The target, a DUF3368 domain-containing protein: MISATPDNLVISDTSCLVLLTNIDELDLLRRCYDRILITPEVATEYGIPLPEWIEIRSPSDRNMQQVLLETLDLGEATALSLAWELRHYTVIIDDLKARKAGIRMGLRVTGTIGVIVRAKQKGILTQATPILAKVQQTNFRVSDNVIAEAIREAGE

The starting design, a 72-residue minibinder: MSEEEEEEEEEFEEEFYELLSLSESRFENYLDEEGLGDDSDIDSEEYQELYREFIAELMEDFEKEYDEKFGQ

Co-folded model of the target and the binder:
């Protein structure tokens, strides 16, 4: 049996893909992670042709998905269901309700801002601050305090 | 409750959950400061448990702060 050393894998929600696309930083995901998974439902919501390096995978357990659909959008429910099956790995969720659900499920939840900070901490980005400034120029909702904390956490 | 008060509560909660997007980065920095290093493959279950405890403490602090600000 091969060692249980996990690959550097992430499950992404639609919002991260859209934001990174809008600021022309989608390639950041492939630089930060070895594997990037999304569900077919997230791919449909994204609605733009995917780079070949994004893998599409369906969760196999529909019971979890059905419970989550009581309060969450389809893309979010499927992304969290897949994350549950792969719970040693991180899921990227930016929506408040979906993030709360993921935390209550005991999942490792990050957001698009967290991905940017991680990229700096791993030496993939020289500086997080210019990327965060691009985020602030979009309609992506994030408070100035969160941006300030992200810069501090990035050591800048 | 007025629209202003409702917005204030929502913004406070949203900011907390936005800050939680940094939790992995904060946890990694915390581990480095504690001298725990990175034993990434052998301790994956222990890593997850420590991370959950880290998150639980953040949630406790938030709940106290929330109750102080908006509780009765």
């Amino acid at each position: 049996m091969i060692s249980a050393t996990p690959d550097n894998l992430v499950i992404s929600d639609t919002s991260c893909l859209v934001l990174l696309t809008n600021i022309d930083e989608l390639d950041l995901l492939r630089r930060c992670y070895d594997r990037i998974l999304i569900t077919p439902e997230v791919a449909t919501e994204y609605g733009i042709p995917l780079p070949e390096w994004i893998e599409i995978r369906s969760p196999s357990d529909r019971n979890m998905q059905q419970v989550l659909l009581e309060t969450l959008d389809l893309g979010e429910a499927t992304a969290l269901s897949l994350a549950w099956e792969l719970r040693h790995y991180t899921v990227i969720i930016d929506d408040l309700k979906a993030r709360k659900a993921g935390i209550r499920m005991g999942l490792r939840v990050t957001g698009t801002i967290g991905v940017i900070v991680r990229a700096k901490q791993k030496g993939i980005l020289t500086q997080a601050t210019p990327i965060l400034a691009k985020v602030q120029q979009t309609n992506f909702r994030v408070s100035d305090n969160v941006i300030a904390e992200a810069i501090r956490e990035a050591g800048e | 409750m007025s629209e202003e008060e409702e917005e204030e509560e929502e913004e406070f909660e949203e900011e907390f959950y936005e800050l939680l997007s940094l939790s992995e980065s904060r946890f990694e920095n915390y581990l480095d400061e504690e001298g725990l290093g990175d034993d990434s493959d052998i301790d994956s279950e222990e890593y997850q448990e420590l991370y959950r405890e880290f998150i639980a403490e953040l949630m406790e602090d938030f709940e106290k702060e929330y109750d102080e600000k908006f509780g009765q």

The binder's first helix lay between a largely basic stretch of the target (L96, R99, K100, I103) and a hydrophobic patch with an acidic rim (V146, E149, A150, E153). Its second helix reached target H88 and R108. All structures and binding effects here came from computation rather than experiment.

The first substitution, R26Q, replaced a binder arginine that formed salt bridges with target E149 and E153. Predicted binding hardly changed, and the starting design stayed. Glutamine still rested against E153, so the charge pairs probably added little.

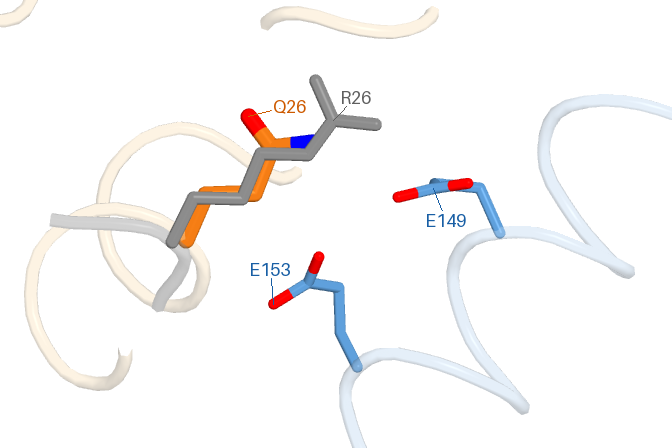
R26Q beside target E149 and E153, with the old side chain gray, the new one orange and target residues blue. Dashes in these pictures mark polar contacts in a single prediction; the discussion ignores those that don't recur across predictions.

E18L and L22S came together. E18 had touched target V142 and V146 and hydrogen-bonded to the S143 backbone, while L22 lay against target E149 and A150. The design came out far behind in the prediction, with no reliable placement. Losing either the hydrogen bond or the leucine's packing could have been responsible.

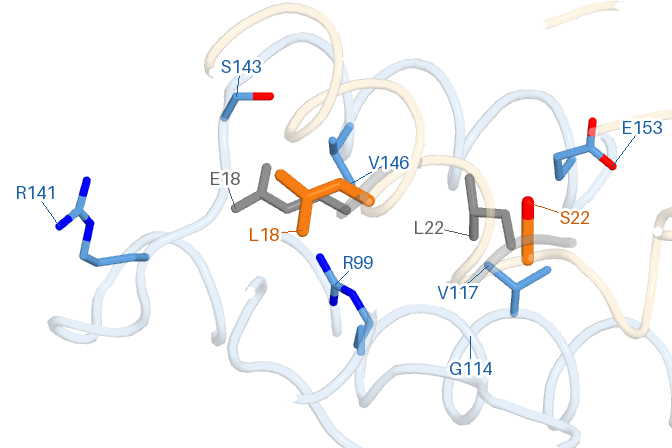
E18L and L22S among target R99, V117, S143 and V146.

E18W put an indole in place of the same glutamate by target S143. This was predicted to weaken binding. Tryptophan reached target D94, I113 and F140, among others, but the S143 bond disappeared and the binder shifted, suggesting that the ring did not fit the original arrangement.

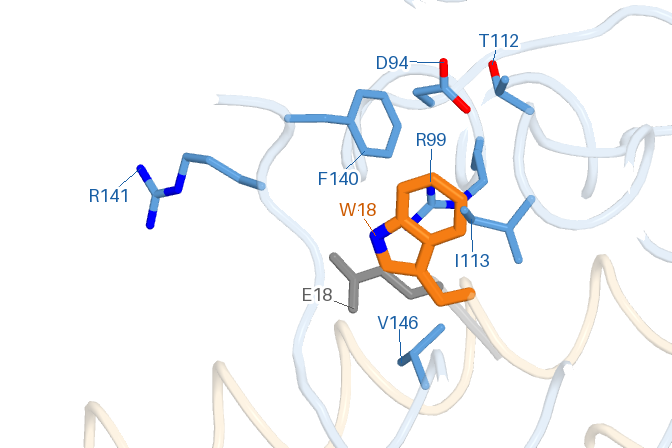
E18W with target D94, R99, I113 and F140.

L20N changed a leucine resting on target I103, and the design fell behind in the prediction. Asparagine still met I103 and also touched target R99, but an amide is presumably a poorer partner for isoleucine.

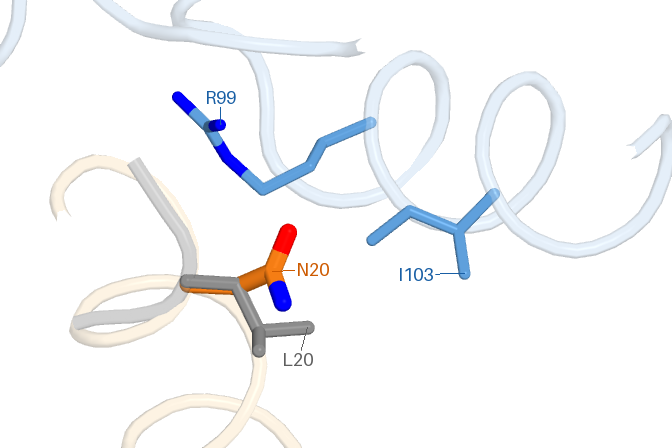
L20N beside target R99 and I103.

The next design combined E14D and Y47A. E14 had contacted target L96 and paired with R141, whereas Y47 only grazed target R108. Predicted binding weakened. Aspartate kept the salt bridge but lost L96, and alanine made no lasting contact. Reduced packing at either position might explain it.

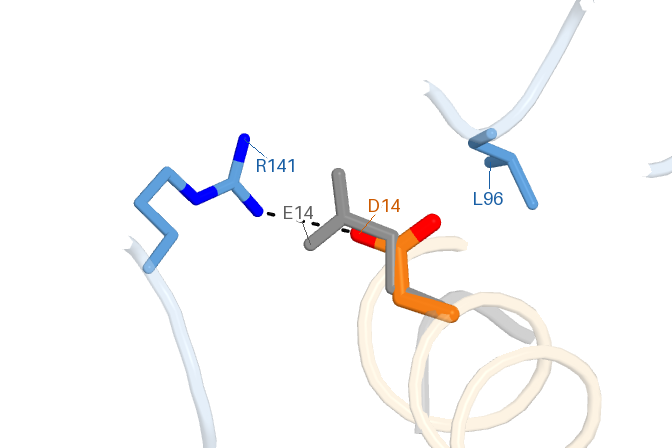
E14D with target L96 and R141.

E11M and N29S altered a glutamate with no stable target contact and an asparagine hydrogen-bonded to target E153. The prediction was level with the start. Neither new residue engaged the target, so that bond seemed dispensable.

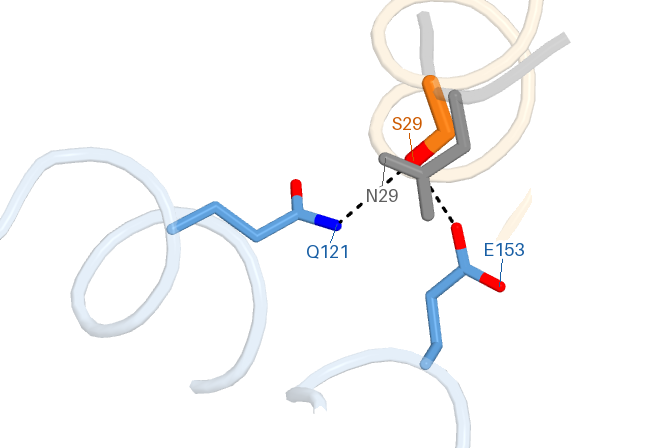
N29S near target Q121 and E153.

E13D shortened the salt-bridge partner of target K100, while L22K replaced the leucine against target E149 and A150. Together they were predicted to weaken binding greatly, and no dependable pose emerged. A charge in the leucine's snug site is a plausible cause, though neither change at 22 was tested alone.

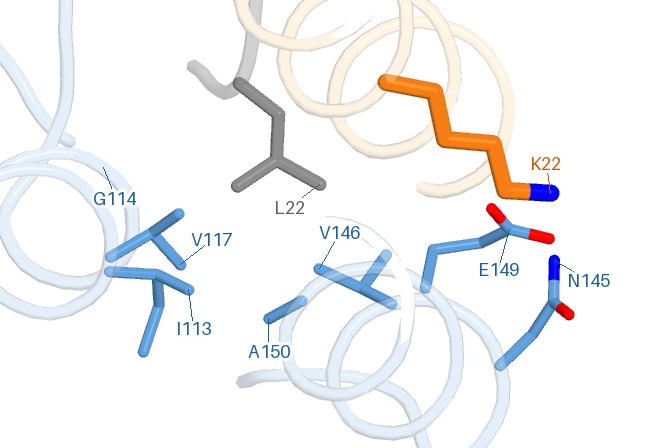
L22K, laid onto the earlier design's pose, among target I113, V117, E149 and A150.

Y17L and S21G were also made on the starting design. Y17 had packed against target R99 and K100, and the S21 backbone had hydrogen-bonded to target T110. The pair came out ahead in the prediction and became the best design so far. Leucine touched target L96 and K100, while glycine kept the T110 bond and added a backbone-to-backbone bond with target G111. Removing the serine side chain may have let the helix settle closer.

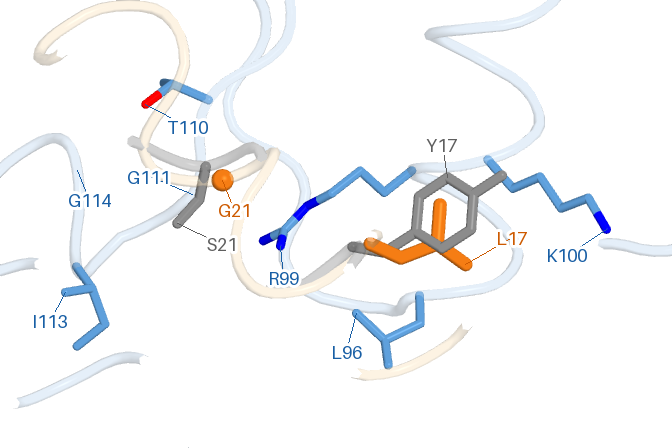
S21G and Y17L with target L96, K100, T110 and G111.

On that background, E24Q neutralized a glutamate that bonded to target T90 and paired with R108. It was predicted to strengthen binding and was carried forward. Glutamine switched partners, hydrogen-bonding to target Y33 and leaning on R118, and binder Y51 gained a bond to the target's V109 backbone. An amide donates as well as accepts hydrogen bonds, which may have suited the new location.

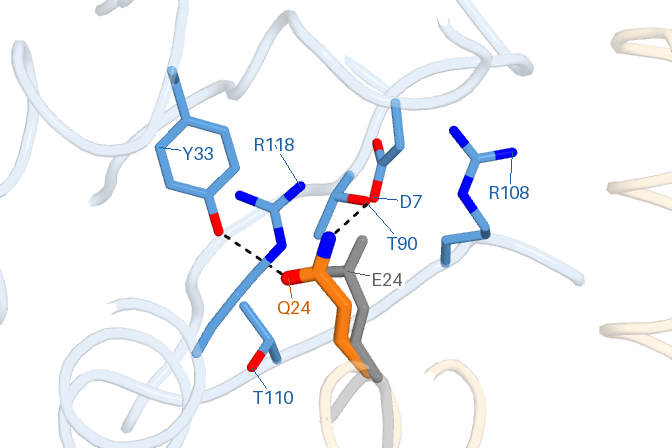
E24Q with target Y33, T90, R108 and R118.

L19Q replaced a leucine lying on target E149. Predicted binding was essentially unchanged, so leucine stayed. Glutamine only brushed target V146 and E149, suggesting a tolerant edge position.

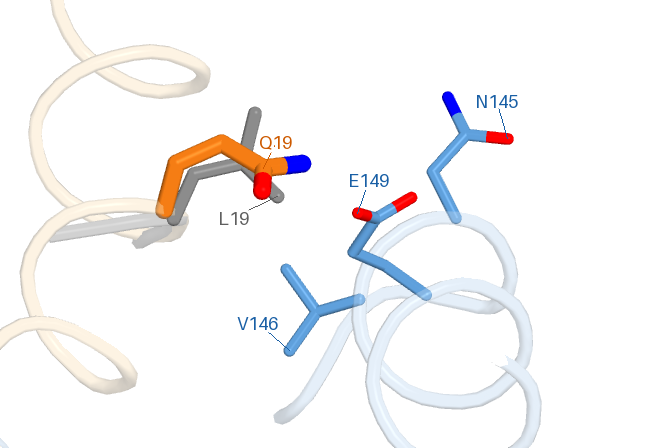
L19Q beside target N145, V146 and E149.

E28V and I55T followed. E28 now packed against target R118 and formed a salt bridge with it, while I55 scarcely reached target I103. The prediction put this design far behind, without a trustworthy pose. Losing the salt bridge may have mattered, or threonine may have loosened the packing between the binder's helices.

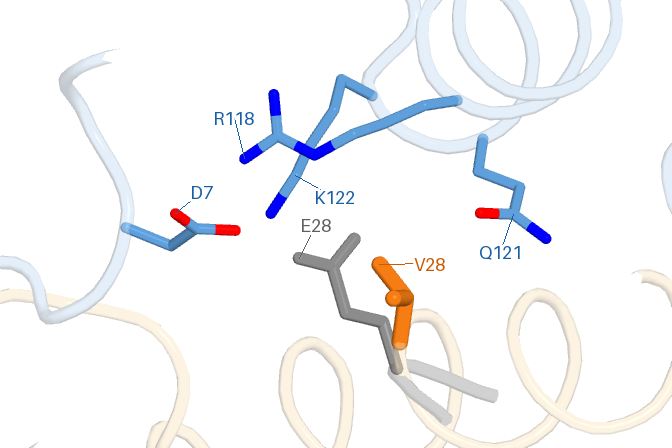
E28V, laid onto the earlier design's pose, near target D7, R118 and K122.

E9Q changed a residue with no regular target partner, and N29R one then hydrogen-bonded to target Q121. The design tied with the best so far in the prediction and was set aside. Arginine paired with target E153, apparently an even exchange.

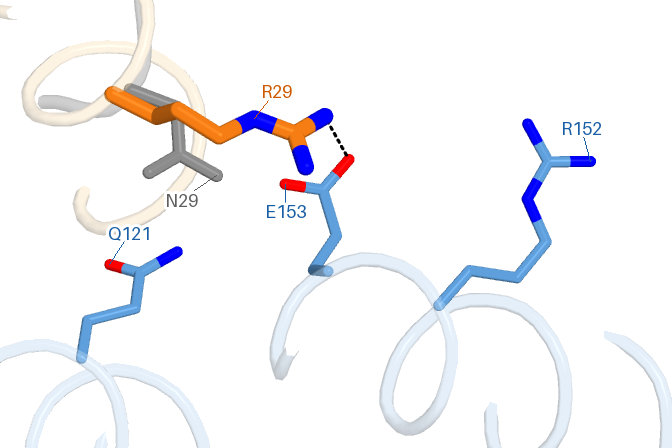
N29R with target Q121, R152 and E153.

S25V and S44Q enlarged a serine touching target V117 and another just reaching target I2 and H88. Predicted binding strengthened, and both were kept. Valine packed against target V117, R118 and Q121, while glutamine met target P6 and hydrogen-bonded to H88. Binder Q24 also gained a bond to the target's D7 backbone. Either substitution could have helped by filling space that serine left open.

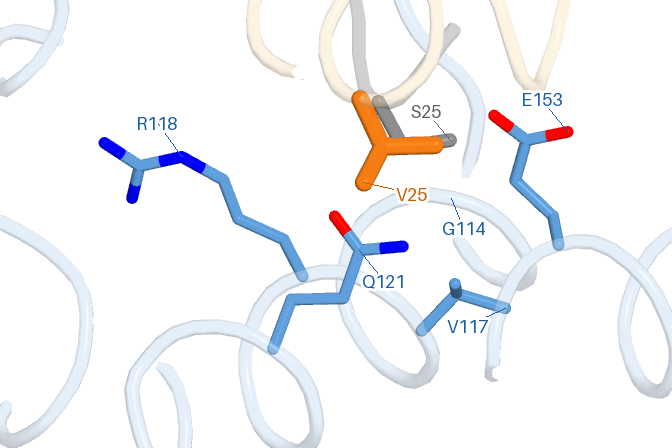
S25V among target V117, R118 and Q121.

E18Q was then paired with L19Q. E18 lay against target L96 and V146 and bonded to both the backbone and side chain of S143, while L19 touched target E149. The prediction barely moved, and neither was kept. Q18 retained the packing and the bond to the S143 backbone, so shape and hydrogen bonding probably mattered more here than charge.

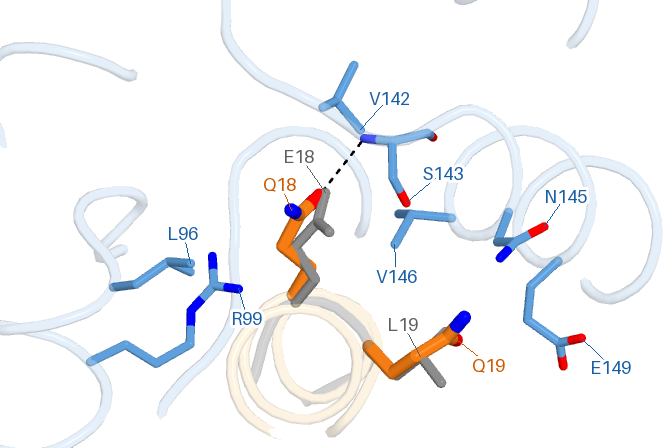
E18Q and L19Q with target L96, S143, V146 and E149.

L17Y, again with L19Q, restored tyrosine where leucine met target L96 and K100 and removed the leucine on target E149. This drew level in the prediction and was not adopted. Tyrosine lay on target K100 and I103, and glutamine on V146 and E149. Since L19Q alone had been neutral, the earlier gain from Y17L and S21G probably owed more to the glycine.

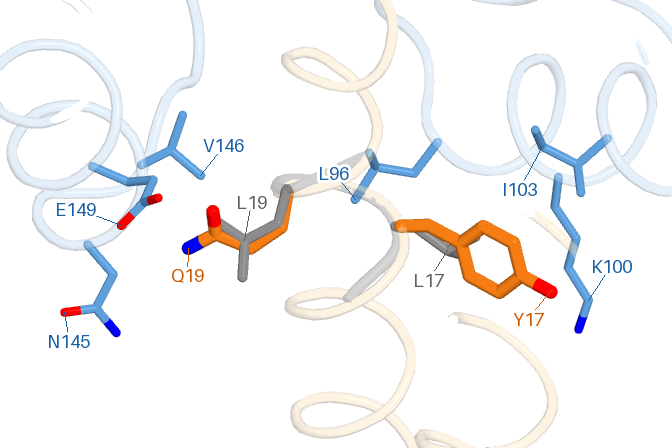
L17Y and L19Q with target K100, I103, V146 and E149.

V25I added a carbon to the valine nestled against target V117, R118 and Q121. It was predicted to weaken binding. Isoleucine lost Q121, and binder R26 came away from target E153, as though the extra bulk crowded the site.

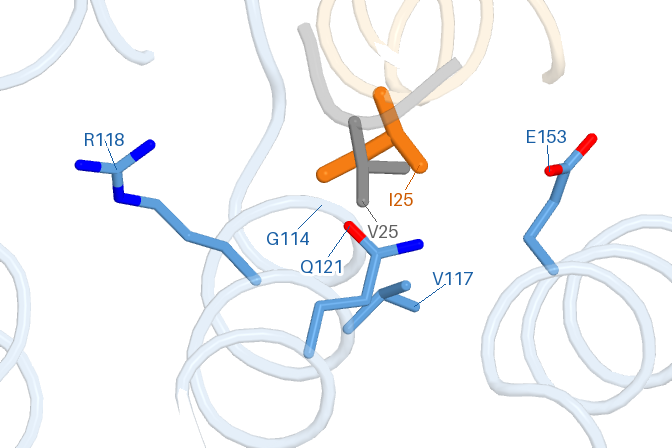
V25I among target V117, R118, Q121 and E153.

The best design overall carried Y17L, S21G, E24Q, S25V and S44Q, and came out far ahead of the start in the prediction, with a confidently modelled interface: MSEEEEEEEEEFEEEFLELLGLSQVRFENYLDEEGLGDDSDIDQEEYQELYREFIAELMEDFEKEYDEKFGQ

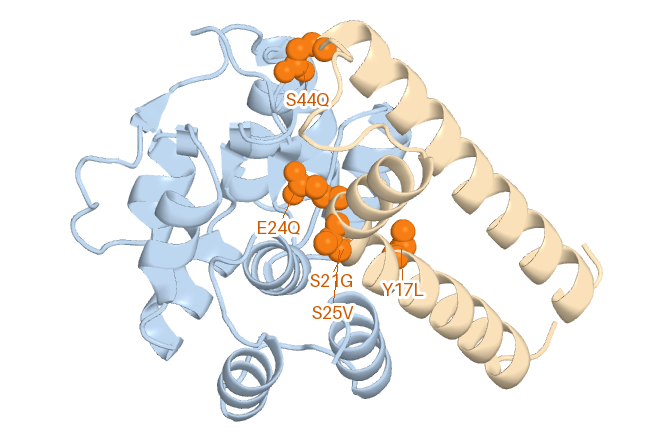
The final complex, with the target pale blue, the binder pale orange and side chains that differ from the start as orange spheres.

Against this target, the predictions favor a closely seated first helix, with glycine at binder position 21 against target T110 and G111, flanked by leucine at 20 on target I103 and leucine at 22 by target I113 and A150. They favor glutamate or glutamine at 18 for the target's S143 backbone, glutamine at 24 for target Y33, and valine over isoleucine at 25. Glutamates at 14 and 28 and glutamine at 44 also look useful, although their support, like that for 21 and 22, came only from paired substitutions.

Binder positions 17, 19, 26 and 29 tolerated the alternatives tried. The predictions argue against a bulky ring at 18 or a small amide at 20 and, less directly, against a polar or charged residue at 22 or losing the salt bridge to target R118.